Student: The target is a bacterial alpha/beta fold hydrolase: MARPSLRRLSLALLPLLLGACALKTVDITEDQFLRGRKSDWVSDRITRSNLELALPDLPGQSLKGWRLNHPAPKATLIYFYGGGNNLWDNARLMHELAQKLEVDVVSFDVRGTGASGGQTRFETMRADALRIYDQQRKPGQPTLVLGYSLGSVAAVHLAANRPVEGLMVAAGISSFEEARGHFDKLVPWYAKPFVELKFDPAFLQRPQPVDEMPKVQAPTLVMHGEADETLPVQCGDSLAQASKAGWKRYLRIPAKGHGNLPLVSGEGLEALRALVAEAGQRTATVAGR

The starting design is a 63-residue minibinder: SAEEAFRRFAEEMLAMLRRQFPDGTFRIDDDGAVVREGDPNAGKPPLVVFYDKSGRLIASILL

Modelled complex:
């Protein structure tokens, strides 16, 4: 690695002292990920395949994704991450899910994010979720779907419209209308004369996750933190209440917020393992028919 | 003042994001907006966007 001159180094440090300037924060290489950022969650057993999904409505453009391969996978887990993220932001979580649940993990950058083409739109997130399932499901193997935050829109839609063997929603959205009431309260009294809260109308389009959750027949796990200041725990309450799944679990977790749910530790990991096991039993039953 | 109200609001939102995402890195940029440090998706529409009465973007929540 070439080092800058002392003069260049001094100039590079000045922006960090006066405010953030993001220099090459997204350009981690695979080697750096495995070596320079290697930690207790990196495993040599998990390999990565790069995925591509053609977009029929945007010829010449595609979604780019990853399949993290476990050597003896119990299932395929399709993961939809939250807003403002990309695949590299989620690399640690995806790797830990693959390792600890003993599953393959599939995720794509949403349109206009990371390496994927197009533009981020609410309706295409739902449609693309179905395309991802259709490409990535493996016959004779259970498929589970996990949606985190904004990703719950895609995850619930997928589970309501395709035969999956498990659904998990973590810090999910019941409806943007329900969340809107909470966001109005985030504007403090001193700011109200100067601040007007506006939603992009696309976020209000139906169906919302709470509308489709009753259609999900797959085993369903909902997890939400009681200290979530971004999407209030009532969103988790509404999603869990709407579910008509025969196997349903709701982890309403004290002292956890939006970004620190225990997806790969403690009771959250135990619940996810139970969901994987339930999915396997359903697949074996169908296959034995 | 409007300017003081916006600064206080941005600081409170920054504090909230740090509580909710303890492993994340957040800052207030030169325009007074709360942003996630090193976010390659900074140009994406945020989940929730806050505007002042004149329509100027003052904050967003990235999830």
């Amino acid at each position: 690695m070439a080092r800058p001159s002392l003069r260049r180094l001094s100039l590079a440090l000045l922006p960090l002292l006066l405010g953030a300037c993001a220099l090459k924060t997204v350009d981690i290489t695979e080697d750096q990920f495995l070596r320079g950022r290697k930690s207790d969650w990196v495993s040599d057993r998990i390999t990565r395949s790069n995925l591509e999904l053609a977009l029929p409505d945007l010829p010449g453009q595609s979604l780019k994704g990853w399949r993290l391969n476990h050597p003896a996978p119990k299932a395929t887990l399709i993961y939809f991450y939250g807003g403002g993220n990309n695949l590299w932001d989620n690399a640690r979580l995806m790797h830990e899910l693959a390792q600890k649940l003993e599953v393959d993990v599939v995720s794509f950058d949403v349109r206009g994010t990371g390496a994927s083409g197009g533009q981020t739109r609410f309706e295409t997130m739902r449609a693309d979720a179905l395309r991802i399932y259709d490409q990535q499901r493996k016959p004779g193997q259970p498929t589970l779907v996990l949606g985190y935050s904004l990703g719950s829109v895609a995850a619930v839609h997928l589970a309501a419209n395709r035969p999956v063997e498990g659904l998990m929603v973590a810090a999910g959205i019941s409806s943007f209308e329900e969340a809107r009431g909470h966001f109005d309260k985030l504007v403090p009294w001193y700011a109200k004369p100067f601040v007007e809260l506006k939603f992009d109308p696309a976020f209000l389009q139906r169906p919302q996750p709470v509308d489709e959750m009753p259609k999900v027949q797959a085993p369903t796990l909902v997890m939400h933190g009681e200290a979530d200041e971004t999407l209030p725990v009532q969103c988790g309450d509404s999603l869990a209440q709407a579910s008509k799944a025969g196997w349903k679990r709701y982890l309403r977790i004290p002292a956890k917020g939006h970004g620190n749910l225990p997806l790969v530790s403690g009771e959250g990991l135990e619940a996810l393992r139970a969901l994987v096991a339930e999915a396997g039993q359903r697949t074996a039953t169908v296959a034995g028919r | 003042s409007a300017e003081e109200a916006f600064r206080r609001f941005a600081e409170e939102m920054l504090a909230m994001l740090r509580r909710q995402f303890p492993d994340g890195t957040f800052r207030i940029d030169d325009d007074g907006a709360v942003v996630r440090e090193g976010d390659p998706n900074a140009g994406k529409p945020p989940l929730v966007v806050f505007y002042d009465k004149s329509g100027r973007l003052i904050a967003s929540i990235l999830l």

How does it sit?

Tutor: Its first helix lies against the target's Y190, F194 and V195 and reaches E229. Its third strand pairs with the target's strand at E196 and K198. All structures and binding effects here are computed predictions, not measurements.

Student: What about S1W? That serine only grazes the target's F194.

Tutor: The variant underperforms in silico and has no reliable pose. The chain's tip may not accommodate so large a ring.

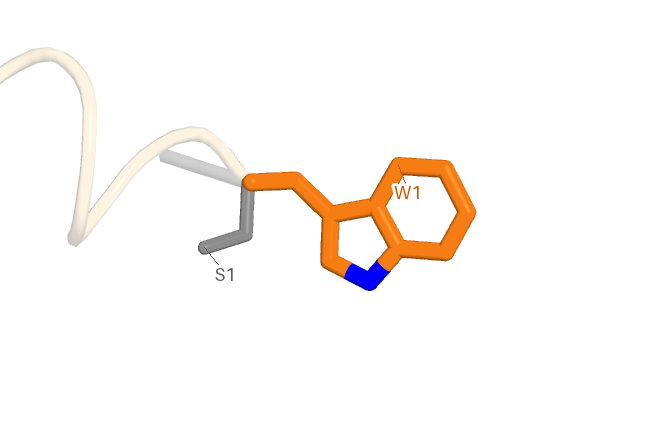
The binder's S1W swap, with the old side chain gray and the new one orange; target residues, where drawn in close-ups, are blue. In every panel, a dashed line is a polar contact in that particular model; the text follows the consensus of the predictions, so the two can differ.

Student: And A5L, where the helix meets the target's Y190 and F194?

Tutor: It is expected to be a weaker binder than the start. Its placement is uncertain, but leucine may crowd those rings.

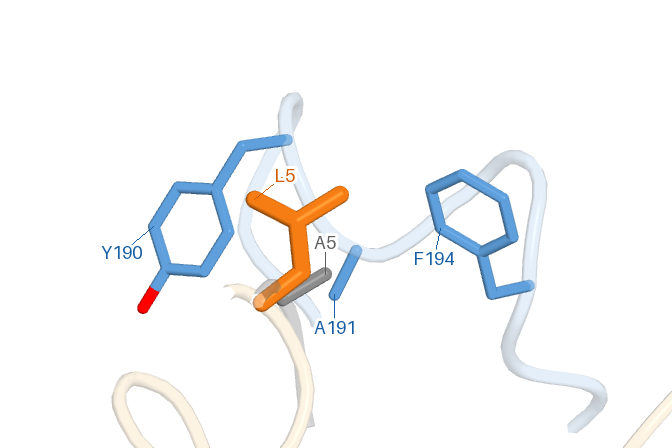
A5L beside the target's Y190, A191 and F194.

Student: D39E lengthens a loop residue that brushes the target's T25. What happens?

Tutor: The prediction hardly changes, so the start stays. Glutamate skims the target's I28 instead, keeping the same charge at a seemingly peripheral site.

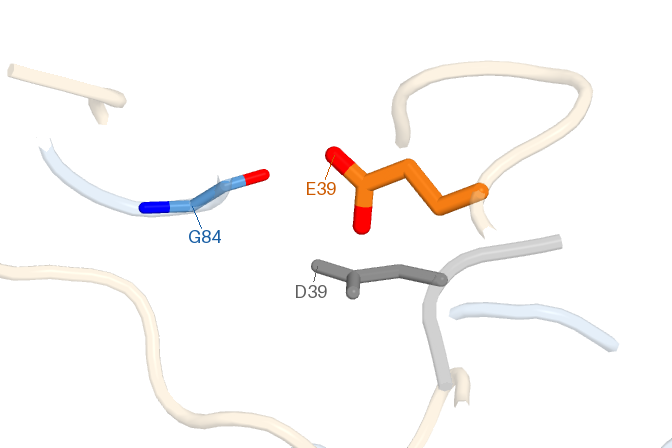
D39E near the target's G84.

Student: In the helix, F9 rests against the target's V187, P188 and V195. How does F9V fare?

Tutor: It underperforms badly in silico, with no dependable pose. Valine is probably too short to fill that hydrophobic patch.

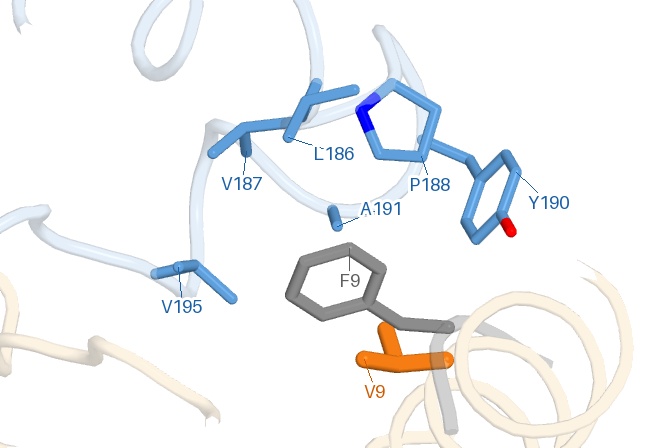
F9V among the target's V187, P188 and V195.

Student: And K53M? This loop lysine touches the target's F194, and their backbones share a hydrogen bond.

Tutor: Predicted binding is about level, and the swap is set aside. Methionine keeps both interactions, suggesting the charge matters little.

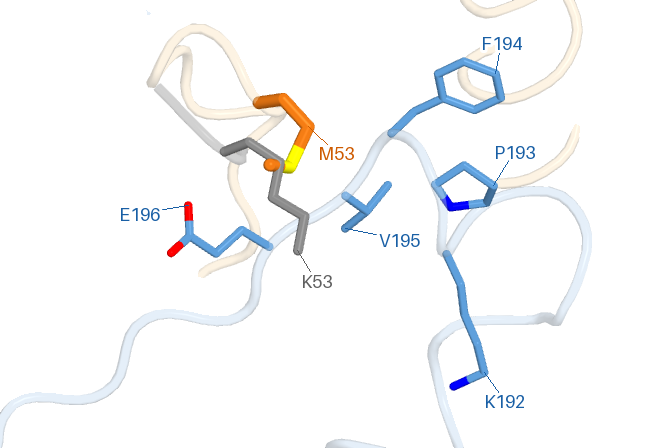
K53M beside the target's P193, F194 and E196.

Student: What about L63R? The terminal leucine contacts the target's T230 and bonds to G83 through the backbone.

Tutor: A weaker binder is expected. No clear pose emerges; a long, charged side chain may fit poorly where leucine nestles.

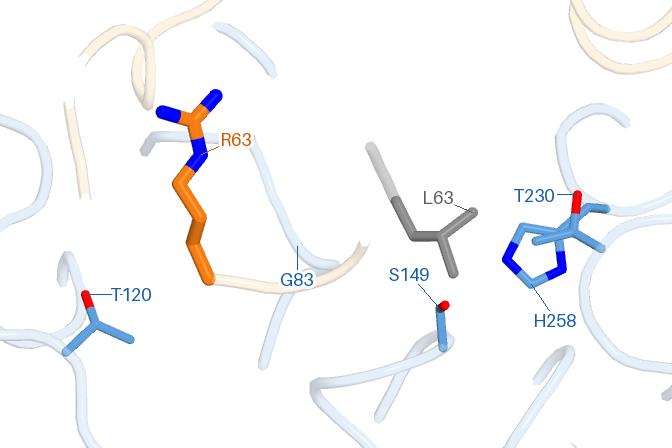
L63R near the target's G83, S149 and T230.

Student: On the second strand, R36 forms a salt bridge with the target's D89 and a hydrogen bond to G84's backbone. What does R36E do?

Tutor: It underperforms the start in silico and cannot be placed confidently. Reversing the charge likely trades both interactions for repulsion from the target's D89.

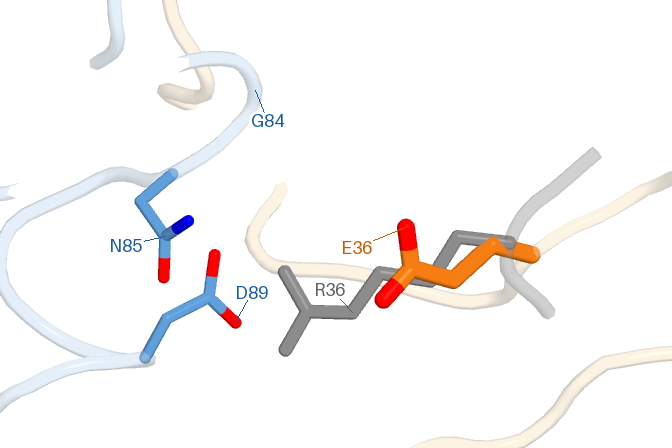
R36E with the target's G84, N85 and D89.

Student: And D52S, on the third strand, in faint contact with the target's F194 and V195?

Tutor: It outperforms the start in silico and becomes the best design so far. Serine just grazes the target's F194. The pose shifts: binder I61 gains contact with target F183, while binder L63 loses its bond to target G83. Removing a charge beside hydrophobic residues may help, as may the shift.

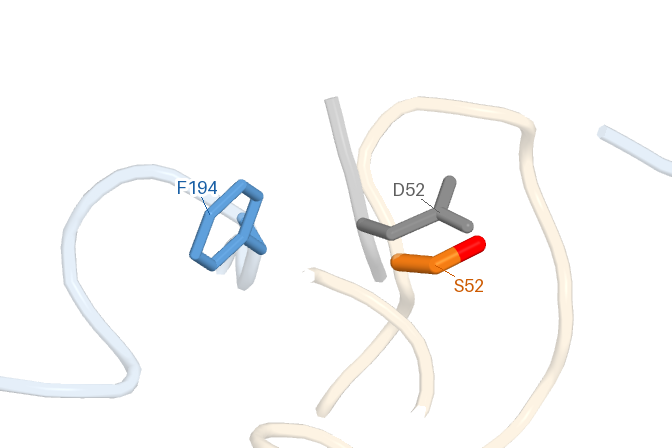
D52S beside the target's F194.

Student: With D52S carried forward, what about M16R? The helix's methionine leans on the target's E229.

Tutor: This is expected to be a weaker binder than the best design so far. Arginine forms a salt bridge with the target's E229 and touches L186, but binder E12 stops packing against target Y190. The new charge pair apparently fails to repay the cost of replacing methionine.

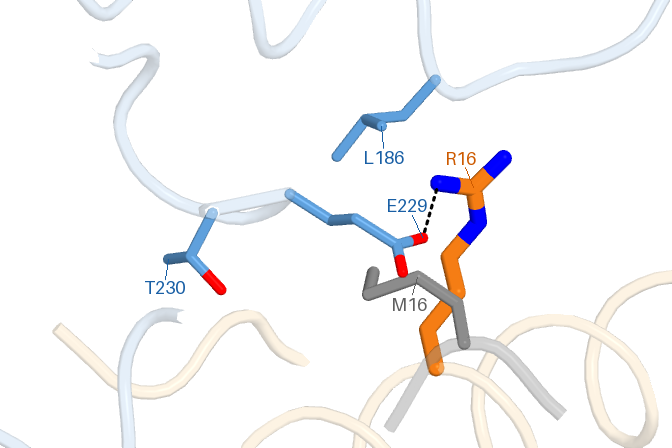
M16R with the target's L186, E229 and T230.

Student: And M16N, at that same contact with the target's E229?

Tutor: In silico it underperforms by a wide margin, leaving the pose unresolved. Together, the two swaps suggest this site prefers a long, nonpolar side chain, and asparagine is short and polar.

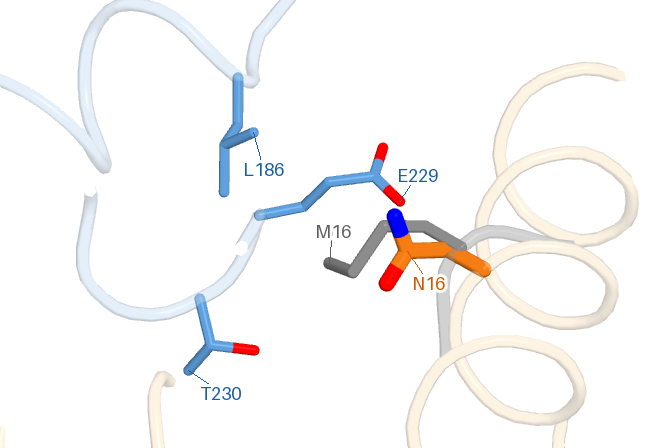
M16N with the target's L186, E229 and T230.

Student: S54A changes a loop serine that lightly meets the target's M1 and A2. Any effect?

Tutor: Essentially none is predicted, so serine stays. The pose shifts and alanine makes no lasting contact, so those touches seem dispensable.

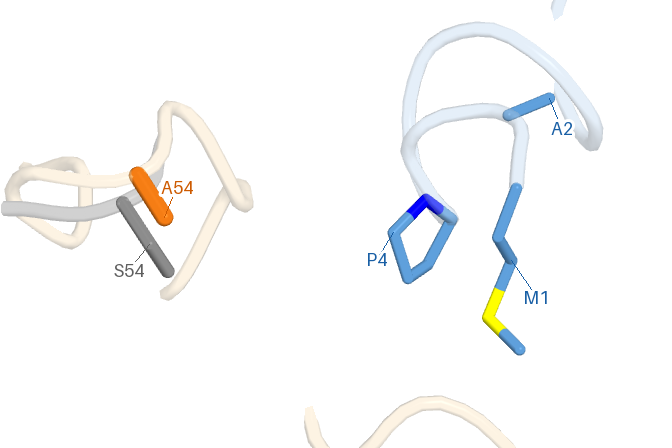
S54A near the target's M1, A2 and P4.

Student: How about F50L? That third-strand ring sits against the target's L186, V187, V195 and L197.

Tutor: The variant is expected to bind more weakly. Of those partners, leucine keeps only V195 and L197, although the shifted pose brings binder Q20 against target G257. Leucine probably covers too little of the hydrophobic surface.

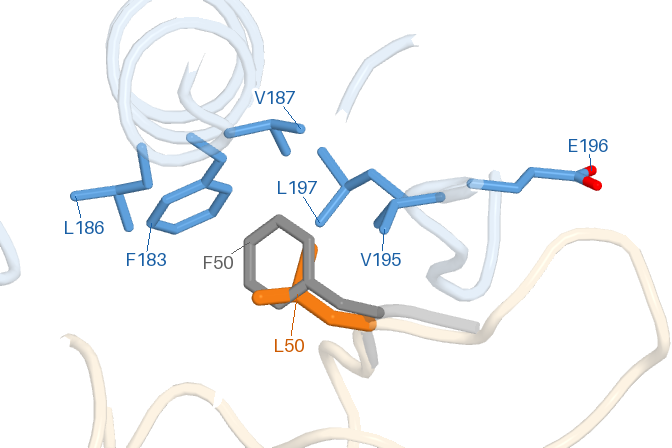
F50L among the target's L186, V187, V195 and L197.

Student: And F6L, where a helix ring contacts the target's F194 and V195?

Tutor: It outperforms the best design so far in silico and is kept alongside D52S. Leucine retains only the F194 contact. As the pose shifts, binder Q20 meets target G257, while binder F50 and I58 lose target L186 and V195, respectively. These contacts don't readily explain the gain.

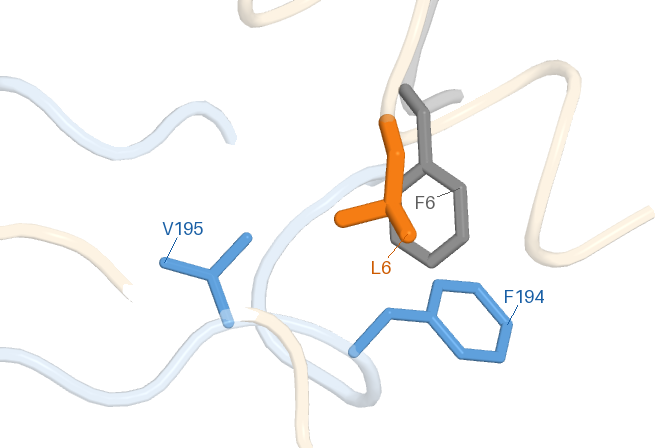
F6L beside the target's F194 and V195.

Student: What of N41Y, in a loop skimming the target's N86, T113 and G114?

Tutor: It comes out about even in silico and is not kept. Tyrosine settles against the target's G114, and binder L57 reaches target A22, apparently to little benefit.

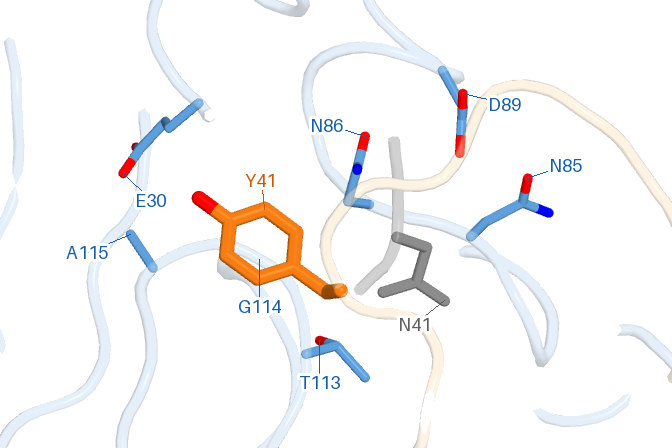
N41Y near the target's N86, T113 and G114.

Student: And V49A? That strand position shares a backbone hydrogen bond with the target's K198.

Tutor: It is expected to be a stronger binder, and the swap is kept. The backbone bond survives and the pose shifts. Binder P40 now meets the target's N85 and N86, and binder K44 bonds to the backbone of target G112, while binder L47 leaves target F203. A smaller side chain may let the nearby loop settle closer.

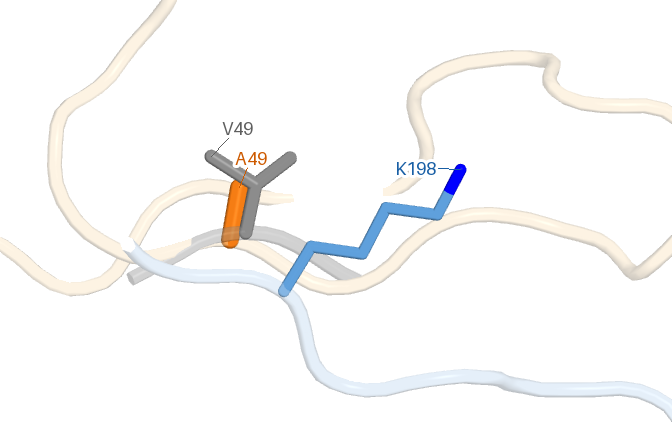
V49A beside the target's K198.

Student: Which design is best overall?

Tutor: The one combining F6L, V49A and D52S, expected to be a far stronger binder than the start: SAEEALRRFAEEMLAMLRRQFPDGTFRIDDDGAVVREGDPNAGKPPLVAFYSKSGRLIASILL

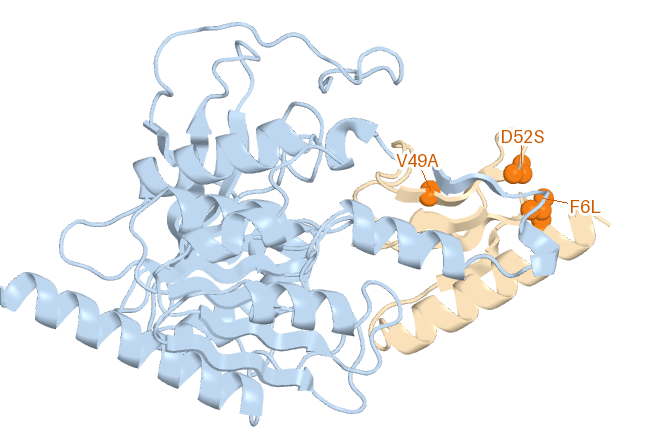
The final complex, with the target pale blue, the binder pale orange and side chains that differ from the start as orange spheres.

Student: So what does this target want from a binder?

Tutor: The predictions favor aromatic rings at binder positions 9 and 50, covering the hydrophobic patch around the target's V187 and V195. They also favor methionine at 16, leucine at 63 and a positive charge at 36, facing the target's D89. Backbone bonds from binder positions 49, 51 and 53 secure the strand pairing. The binder's R19 and Q20 engage the target's E229 loop, though no swap tests them.

Smaller side chains are preferred at binder positions 6, 49 and 52: leucine, alanine and serine, respectively. The predictions argue against bulk at 1 or 5, smaller residues at 9 or 50, polar replacements at 16, an acid at 36 and arginine at 63.